The binder, a nanobody, covered a surface made mostly of strands on a filamentous hemagglutinin N-terminal domain-containing protein from Pseudomonadota. Leucine and aromatic side chains lay there among polar and acidic ones, with loops at the margins.

Target sequence: ADRAILNWETFNIGRQTTVDFDQQSNWALLNRVNDPSARPSQIQGQIKADGTVMLVNRNGVVFSGSSQVDVRNLVAAAASISDSQFR

Starting nanobody: EVQLQESGGGLVQAGGSLRLSCAASGSTSGIYQMGWYRQAPGKQREVVAVINSAGVIAYVDSVKGRFTISRDNAKNTVYLQMNSLKPEDTAVYYCNVNFDDYGGRFEWGKGTLVTVSS

The predicted pose of the binder on its target:
């Protein structure tokens, strides 16, 4: 299966916002967040994708009650992961 | 030592189109991901679209179907085709690149203003 990485300085989704990842259903997409201000990702809105979405921020990922997740599989972790570990 | 030059911004009426370009020069070896962000007055900077070297794309939903991100790797240039523009698209648009060195190095352009009049 295909594996791909997107790198982010910040990754936050506001209440009225949807982020749609353009991936095939058999892909695993790693969203790796390296925030220089050491803040968690705040997910108040929607994540959409046809495949597996991983969201990794060593400072944490916070989903509010307004959040919606419309993906095949979701992995959210307060960790770090290298390119070689993902692949 | 990487320099990002945005172009293509300006004033346009609602319903119109603009094409933004951002060319990277200098030490461009290892550019992995390119993208566009925007910041409207009084608001936080938000993602518009990103594209990595494998062609994986993400959009914010408010622009999906209207904006198209693309890149020309030979020229180290990322584009944003902006169609069906709305007044709420008014913002300074920033180009951003990320290098494939553990995802931690980002470089930002100085921005180009897009104003959409009603």
């Amino acid at each position: 299966a295909d594996r791909a990485i997107l790198n982010w300085e910040t990754f936050n989704i506001g209440r009225q916002t949807t982020v749609d990842f353009d991936q095939q259903s058999n892909w695993a997409l790693l969203n790796r967040v390296n925030d220089p201000s050491a803040r968690p990702s705040q997910i108040q809105g929607q994540i959409k994708a046809d495949g597996t979405v991983m969201l990794v921020n060593r400072n944490g990922v916070v989903f509010s009650g307004s959040s919606q997740v419309d993906v095949r599989n979701l992995v959210a972790a307060a960790a770090s992961i290298s390119d070689s570990q993902f692949r | 030592e990487v320099q990002l030059q945005e172009s293509g911004g300006g004033l346009v009426q609602a319903g119109g189109s603009l094409r933004l370009s951002c060319a990277a020069s200098g030490s461009t070896s290892g550019i992995y991901q390119m993208g566009w962000y925007r910041q409207a007055p009084g608001k936080q900077r938000e993602v518009v679209a990103v594209i990595n070297s494998a062609g994986v794309i993400a959009y914010v939903d408010s622009v999906k179907g209207r904006f198209t991100i693309s890149r020309d790797n030979a020229k180290n240039t990322v584009y944003l085709q902006m169609n069906s523009l709305k007044p709420e698209d008014t913002a300074v648009y920033y180009c951003n690149v990320n290098f494939d060195d553990y995802g931690g190095r980002f470089e930002w352009g100085k921005g180009t203003l897009v104003t959409v009049s009603s």

Residues were numbered sequentially along each chain, not by an antibody scheme, and are the binder's unless marked as the target's. All structures and effects of sequence changes were inferred by computation, not measured.

## Mutant 1

Q33L replaced a CDR1 glutamine that packed on target L6 and N7 and hydrogen-bonded to the N7 backbone. In the prediction, it appeared to compromise binding, and it was dropped. No reliable pose emerged. Leucine cannot make that hydrogen bond, which may have mattered in this background.

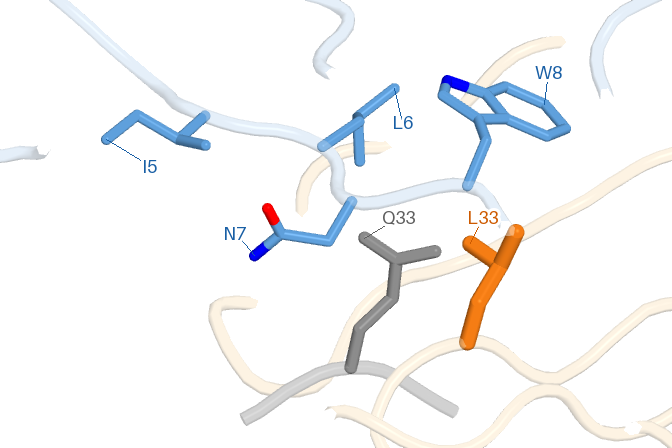
Q33L beside target L6, N7 and W8, with the old side chain gray, the new one orange and target residues blue. Throughout, dashed lines are the polar contacts of just the one model drawn; the text goes by what most predictions agree on, which may be fewer bonds.

## Mutant 2

F106L changed a CDR3 phenylalanine lying against target N7, W8 and E9. The interface was predicted to become weaker, and the edit was not kept. The model could not place the binder with confidence. Leucine probably covered this stretch less well than a broad, flat ring.

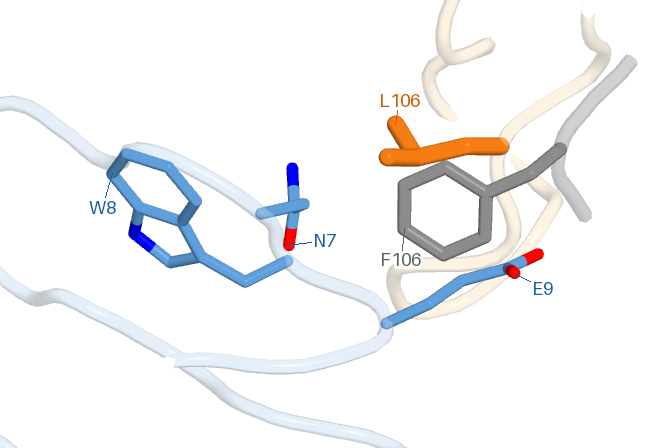
F106L with target N7, W8 and E9.

## Mutant 3

N52Y, Y59H and G103K came together. In CDR2, N52 hydrogen-bonded to the target I5 backbone and packed on target L6, while Y59 paired backbones with target D20. In CDR3, the G103 backbone bonded to target N34.

No effect on affinity was expected, and the starting design remained the running best. Y52 rested on target A4, H59 kept its backbone bond and added packing on target D20, and K103 found no steady partner. Gains and losses may have cancelled.

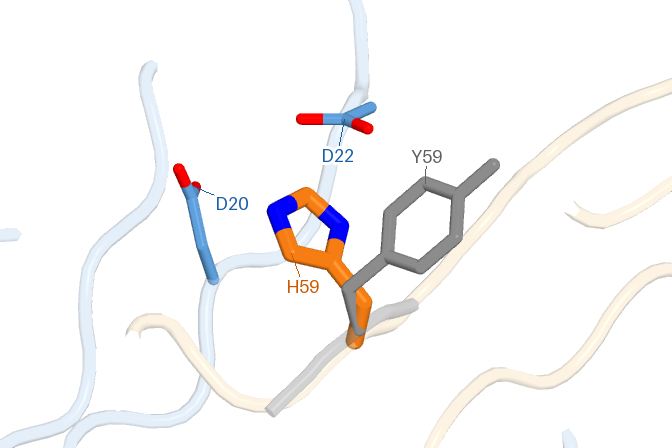
Y59H with target D20 and D22.

## Mutant 4

V56F and A58N in CDR2 were combined with Y102W in CDR3. V56 sat against target L6, W27 and L29, A58 touched target F21, and Y102 grazed target N34.

The set appeared to compromise predicted binding and was discarded. The pose was uncertain. Crowding at 56 or polarity beside target F21 were plausible causes, but neither was isolated.

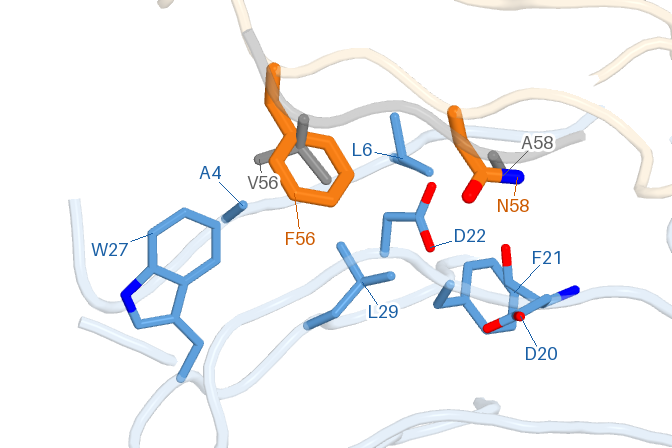
V56F and A58N with target L6, F21, W27 and L29.

## Mutant 5

Y32F, V56I and F106E altered three contacting residues. Y32 packed on target I5 and bonded to its backbone, V56 met target L6, W27 and L29, and F106 covered target N7 to E9.

The modelled interface became weaker, leaving the running best unchanged. No dependable pose was found. A carboxylate at 106 might have been repelled by target E9, though the other edits could also have contributed.

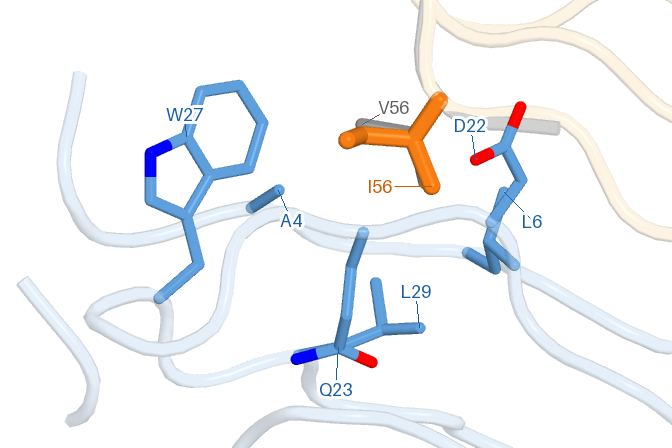
V56I with target L6, W27 and L29.

## Mutant 6

Y32W, Y59H and Y102G replaced three tyrosines. Y32 packed on and hydrogen-bonded to target I5, Y59 paired backbones with target D20, and Y102 brushed target N34.

The predicted effect on affinity was strongly beneficial, and this mutant became the running best. W32 kept the bond to the target I5 backbone, H59 added packing on target D20, and A58 reached target W8. G102 only skimmed target R32 and N34. Glycine may have let CDR3 settle, but these modest contact changes did not explain so large a gain or single out an edit.

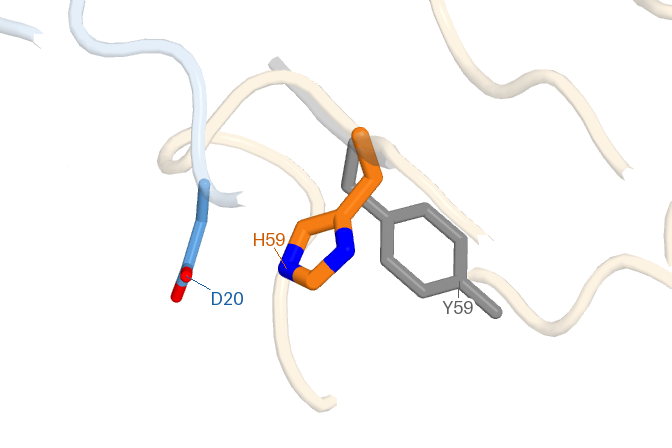
Y59H with target D20.

## Mutant 7

V50D, N52Y and G104P were tried next. V50 packed on target L6 and W8, N52 engaged target I5 and L6, and G104 lightly touched target N34.

In the model, the edits appeared to compromise binding severely, and were dropped. No trustworthy pose remained. N52Y had been tolerated in mutant 3, so suspicion fell more on burying aspartate against a hydrophobic patch, or on proline constraining CDR3.

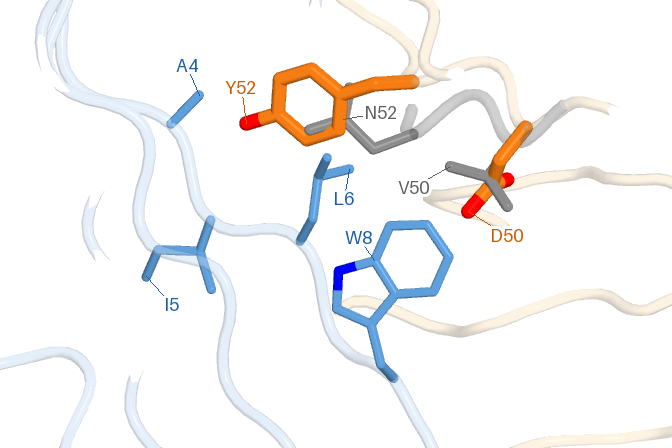
N52Y and V50D with target I5, L6 and W8.

## Mutant 8

This mutant carried Q33N, G103V and F106V. Q33 contacted target L6 and N7, the G103 backbone bonded to target N34, and F106 spanned target N7 to E9.

The interface was predicted to become much weaker, so the running best stood. N33 preserved the glutamine's contacts, but V103 scarcely reached target N34, V106 touched only target E9, and N98 lost its hydrogen bond to target N7. The damage therefore seemed to lie in CDR3.

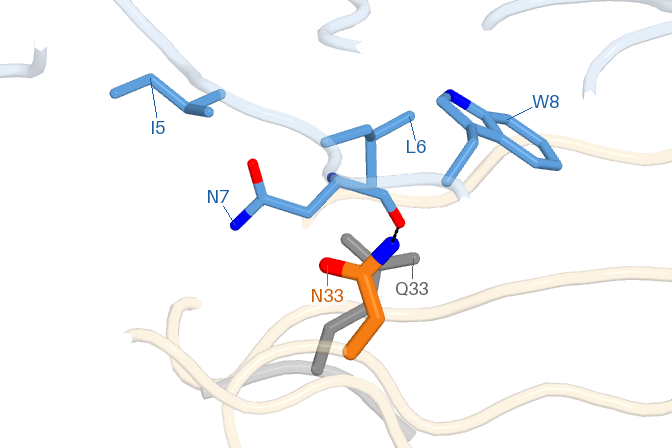
Q33N with target L6, N7 and W8.

## Mutant 9

H59N, G103S and F106R changed the residues contacting, respectively, target D20, target N34 and target N7 to E9.

The expected effect on affinity was strongly detrimental, and none was kept. N59 retained only its backbone bond, and S103 had no stable contact. R106 formed a salt bridge with target E9 but left target N7 and W8, and N98 also lost target N7. The charge pair apparently could not offset these losses.

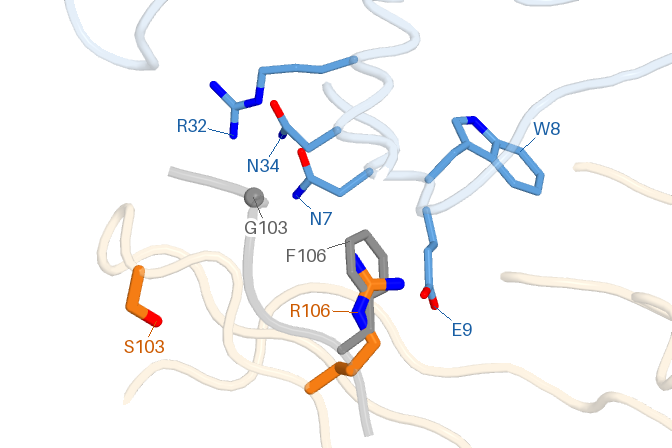
F106R and G103S with target N7, W8, E9 and N34.

## Mutant 10

G104Y put a ring on a CDR3 glycine that had only grazed target N34. It appeared to boost predicted binding and joined the running best. Y104 packed on target N34, the G102 backbone bonded to target R32 and N34, and N98 traded packing on target N7 for a bond to its backbone. The ring probably steadied the loop against the target.

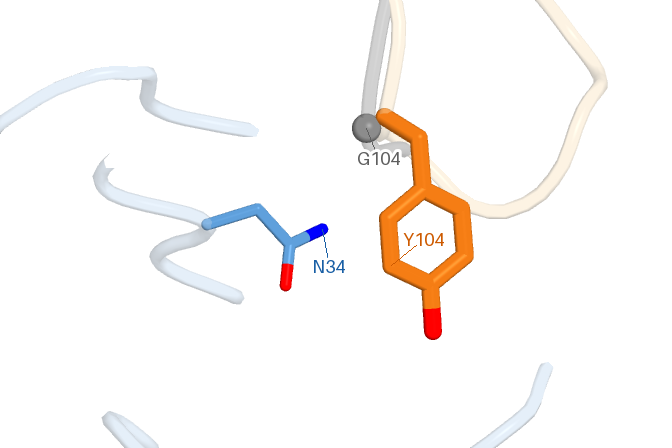
G104Y with target N34.

## Mutant 11

Q33L returned, with G102R and R105K. Q33 packed on target L6 and bonded to the target N7 backbone, G102 bonded to target R32 and N34, and R105 had no regular partner.

The computed interface became much weaker, and the set was rejected. L33 touched only target L6, neither R102 nor K105 held a contact, and N98 lost its bond to the target N7 backbone. Arginine may have displaced the loop from target R32, which shares its charge.

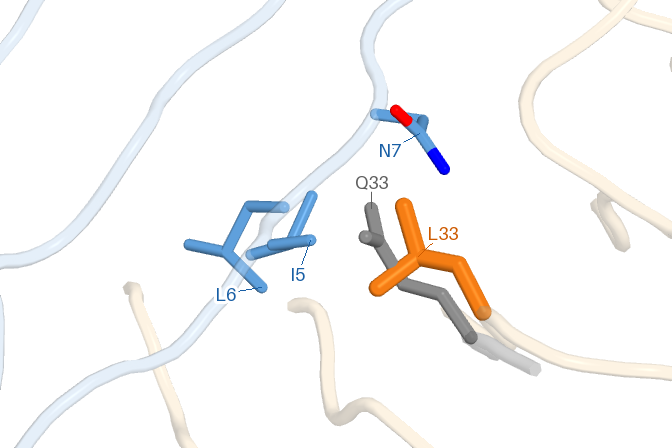
Q33L with target I5, L6 and N7.

## Mutant 12

Q33L was now paired with F99L and D101P in CDR3. Q33 contacted target L6 and N7, F99 brushed target N7, and D101 made no lasting contact.

The predicted effect on affinity was beneficial, and all three edits entered the running best. L33 packed on target L6, N7 and W8, while L99 stayed clear. The P101 backbone bonded to target N7 and R32, and N96 and W108 reached target E9. Since Q33L had lost on its own, a reshaped CDR3 may have supplied the gain or let leucine fit.

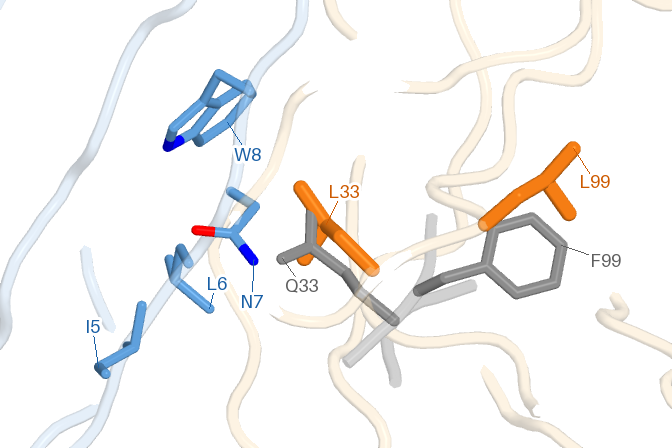
Q33L and F99L with target L6, N7 and W8.

## Mutant 13

L33Y enlarged the leucine resting on target L6, N7 and W8. It appeared to compromise modelled binding heavily, and leucine stayed. Y33 kept target N7 and W8 but lost L6, while N96 and W108 let go of target E9. Despite some new CDR2 packing, the bulkier ring seemed to shift the binder unfavorably.

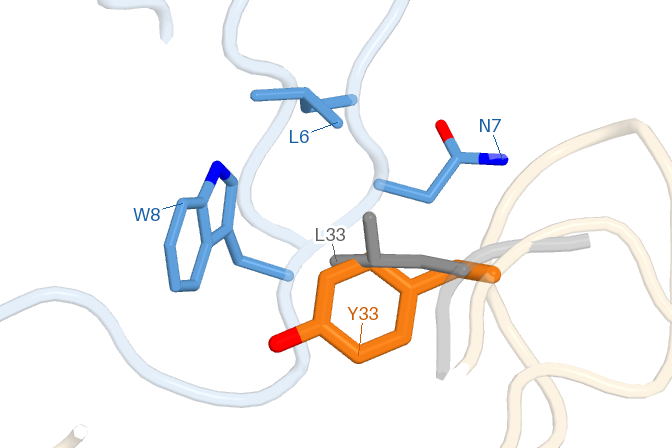
L33Y with target L6, N7 and W8.

## Mutant 14

V56S changed the valine packed on target L6 and W27. The interface was predicted to become far weaker, and valine was retained. The binder's placement was unreliable. Small, polar serine presumably covered this hydrophobic patch poorly. With phenylalanine and isoleucine also in losing mutants, both size and polarity may have mattered.

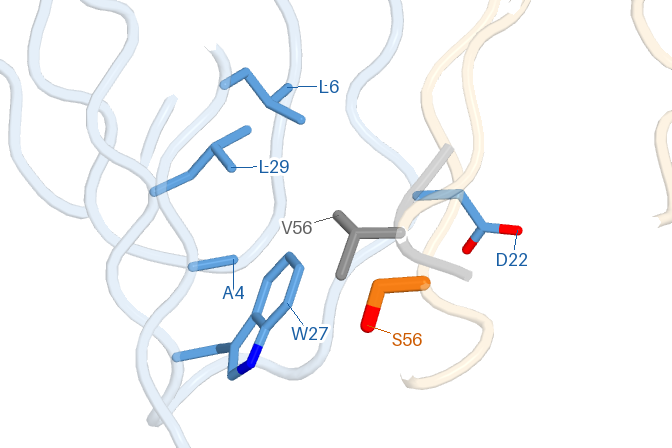
V56S with target L6, W27 and L29.

## Mutant 15

I57W replaced a CDR2 isoleucine that paired backbones with target D22. The computed effect on affinity was strongly detrimental, and the edit was dropped. W57 kept the pairing and added packing and hydrogen bonding with target D22, but V56 slid from target L6 to A4. That shift may have outweighed the gains, though the contacts hardly explained so large a loss.

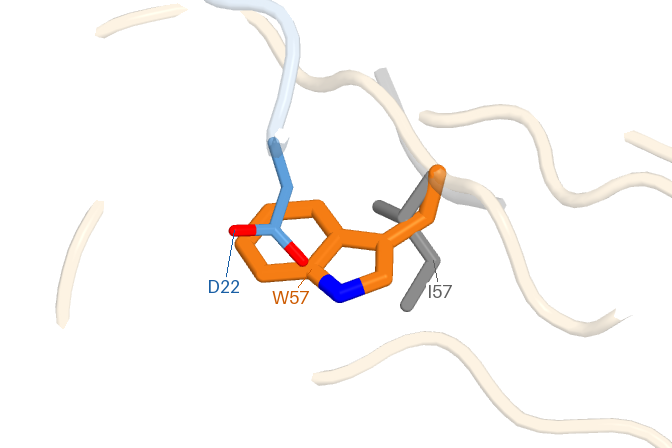
I57W with target D22.

## Mutant 16

Y104H changed the tyrosine lying on target N34. It appeared neutral for predicted binding, so tyrosine stayed. H104 packed on the same residue, suggesting that a smaller ring sufficed.

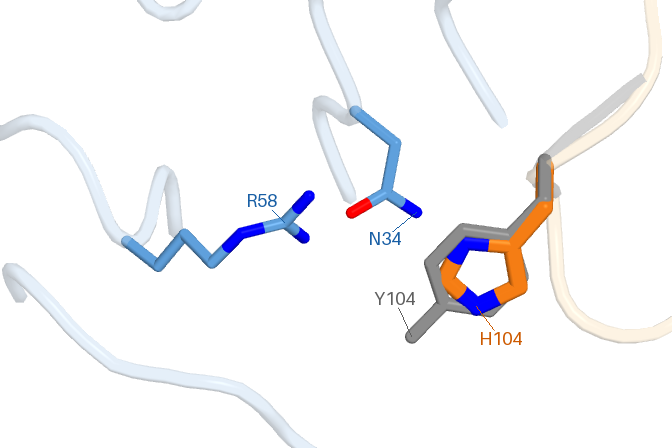
Y104H with target N34 and R58.

## Mutant 17

N52A, I57V and N96K each touched a hydrogen-bonding position. N52 bonded to the target I5 backbone and packed on target L6, I57 paired backbones with target D22, and N96 bonded to target E9.

The interface was expected to become much weaker, and the running best held. No convincing pose was obtained. Lysine could in principle have paired with target E9 but may not have fitted, and no edit could be blamed separately.

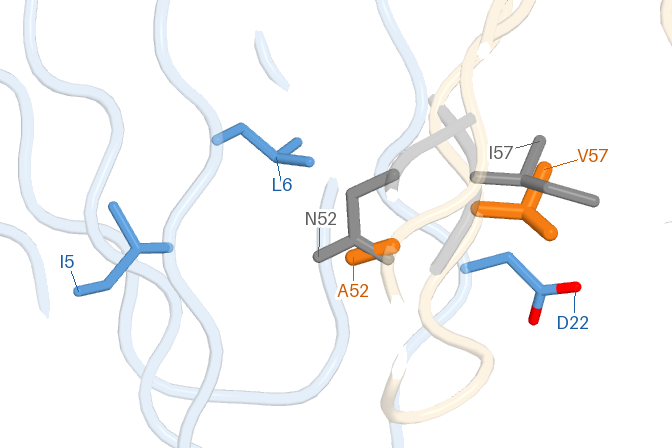
I57V and N52A with target I5, L6 and D22.

## Mutant 18

N96P, N98Y and Y104N all fell in CDR3. N96 bonded to target E9, N98 bonded to and packed on target N7, and Y104 lay on target N34.

The predicted effect on affinity was strongly detrimental, and the edits were discarded. The pose could not be trusted. Losing both asparagines and the ring, while adding a proline, plausibly unseated the loop.

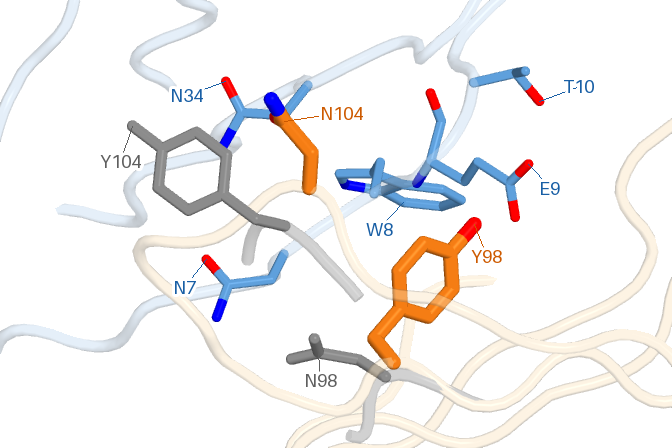
Y104N and N98Y, laid onto the earlier design's pose, with target N7, E9 and N34.

## What the predictions favored

The best design overall was mutant 12, carrying Y32W, Q33L, Y59H, F99L, D101P, Y102G and G104Y. Its interface was modelled with confidence, and it was predicted to bind far better than the start.

Final nanobody: EVQLQESGGGLVQAGGSLRLSCAASGSTSGIWLMGWYRQAPGKQREVVAVINSAGVIAHVDSVKGRFTISRDNAKNTVYLQMNSLKPEDTAVYYCNVNLDPGGYRFEWGKGTLVTVSS

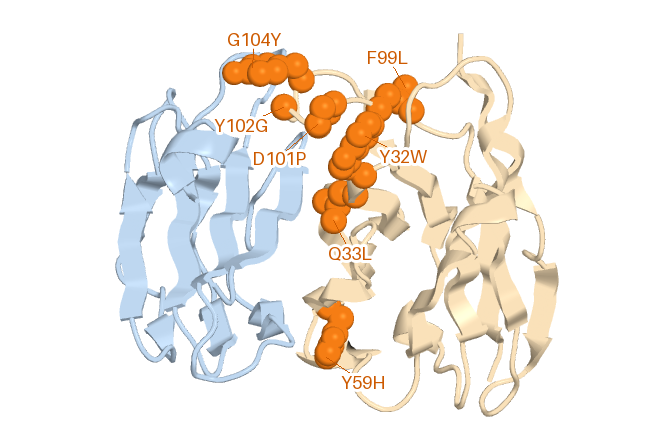
The whole final complex, with the target pale blue, the binder pale orange and side chains that differ from the start as orange spheres.

The predictions favored hydrophobic cover over target L6, W8 and W27: valines at 47, 50 and 56, phenylalanine at 106 and, only alongside the CDR3 edits at 99 and 101, leucine at 33. Beside this patch, the backbones of I57, H59 and D61 paired with target D22, D20 and T18, and K64 formed a salt bridge with target D20.

At the polar margin, the favored design used asparagines at 52, 96 and 98 to hydrogen-bond to target I5, E9 and N7. It also had proline at 101, glycine at 102 and a ring at 104, tyrosine or histidine, against target N34.

Single edits argued against tyrosine at 33, serine at 56, tryptophan at 57 and leucine at 106. Combined edits suggested, less firmly, avoiding charge at 50, 102 and 106. New contacts with the target's acidic residues did not improve predicted binding when packing on target L6 or W8 was lost alongside them.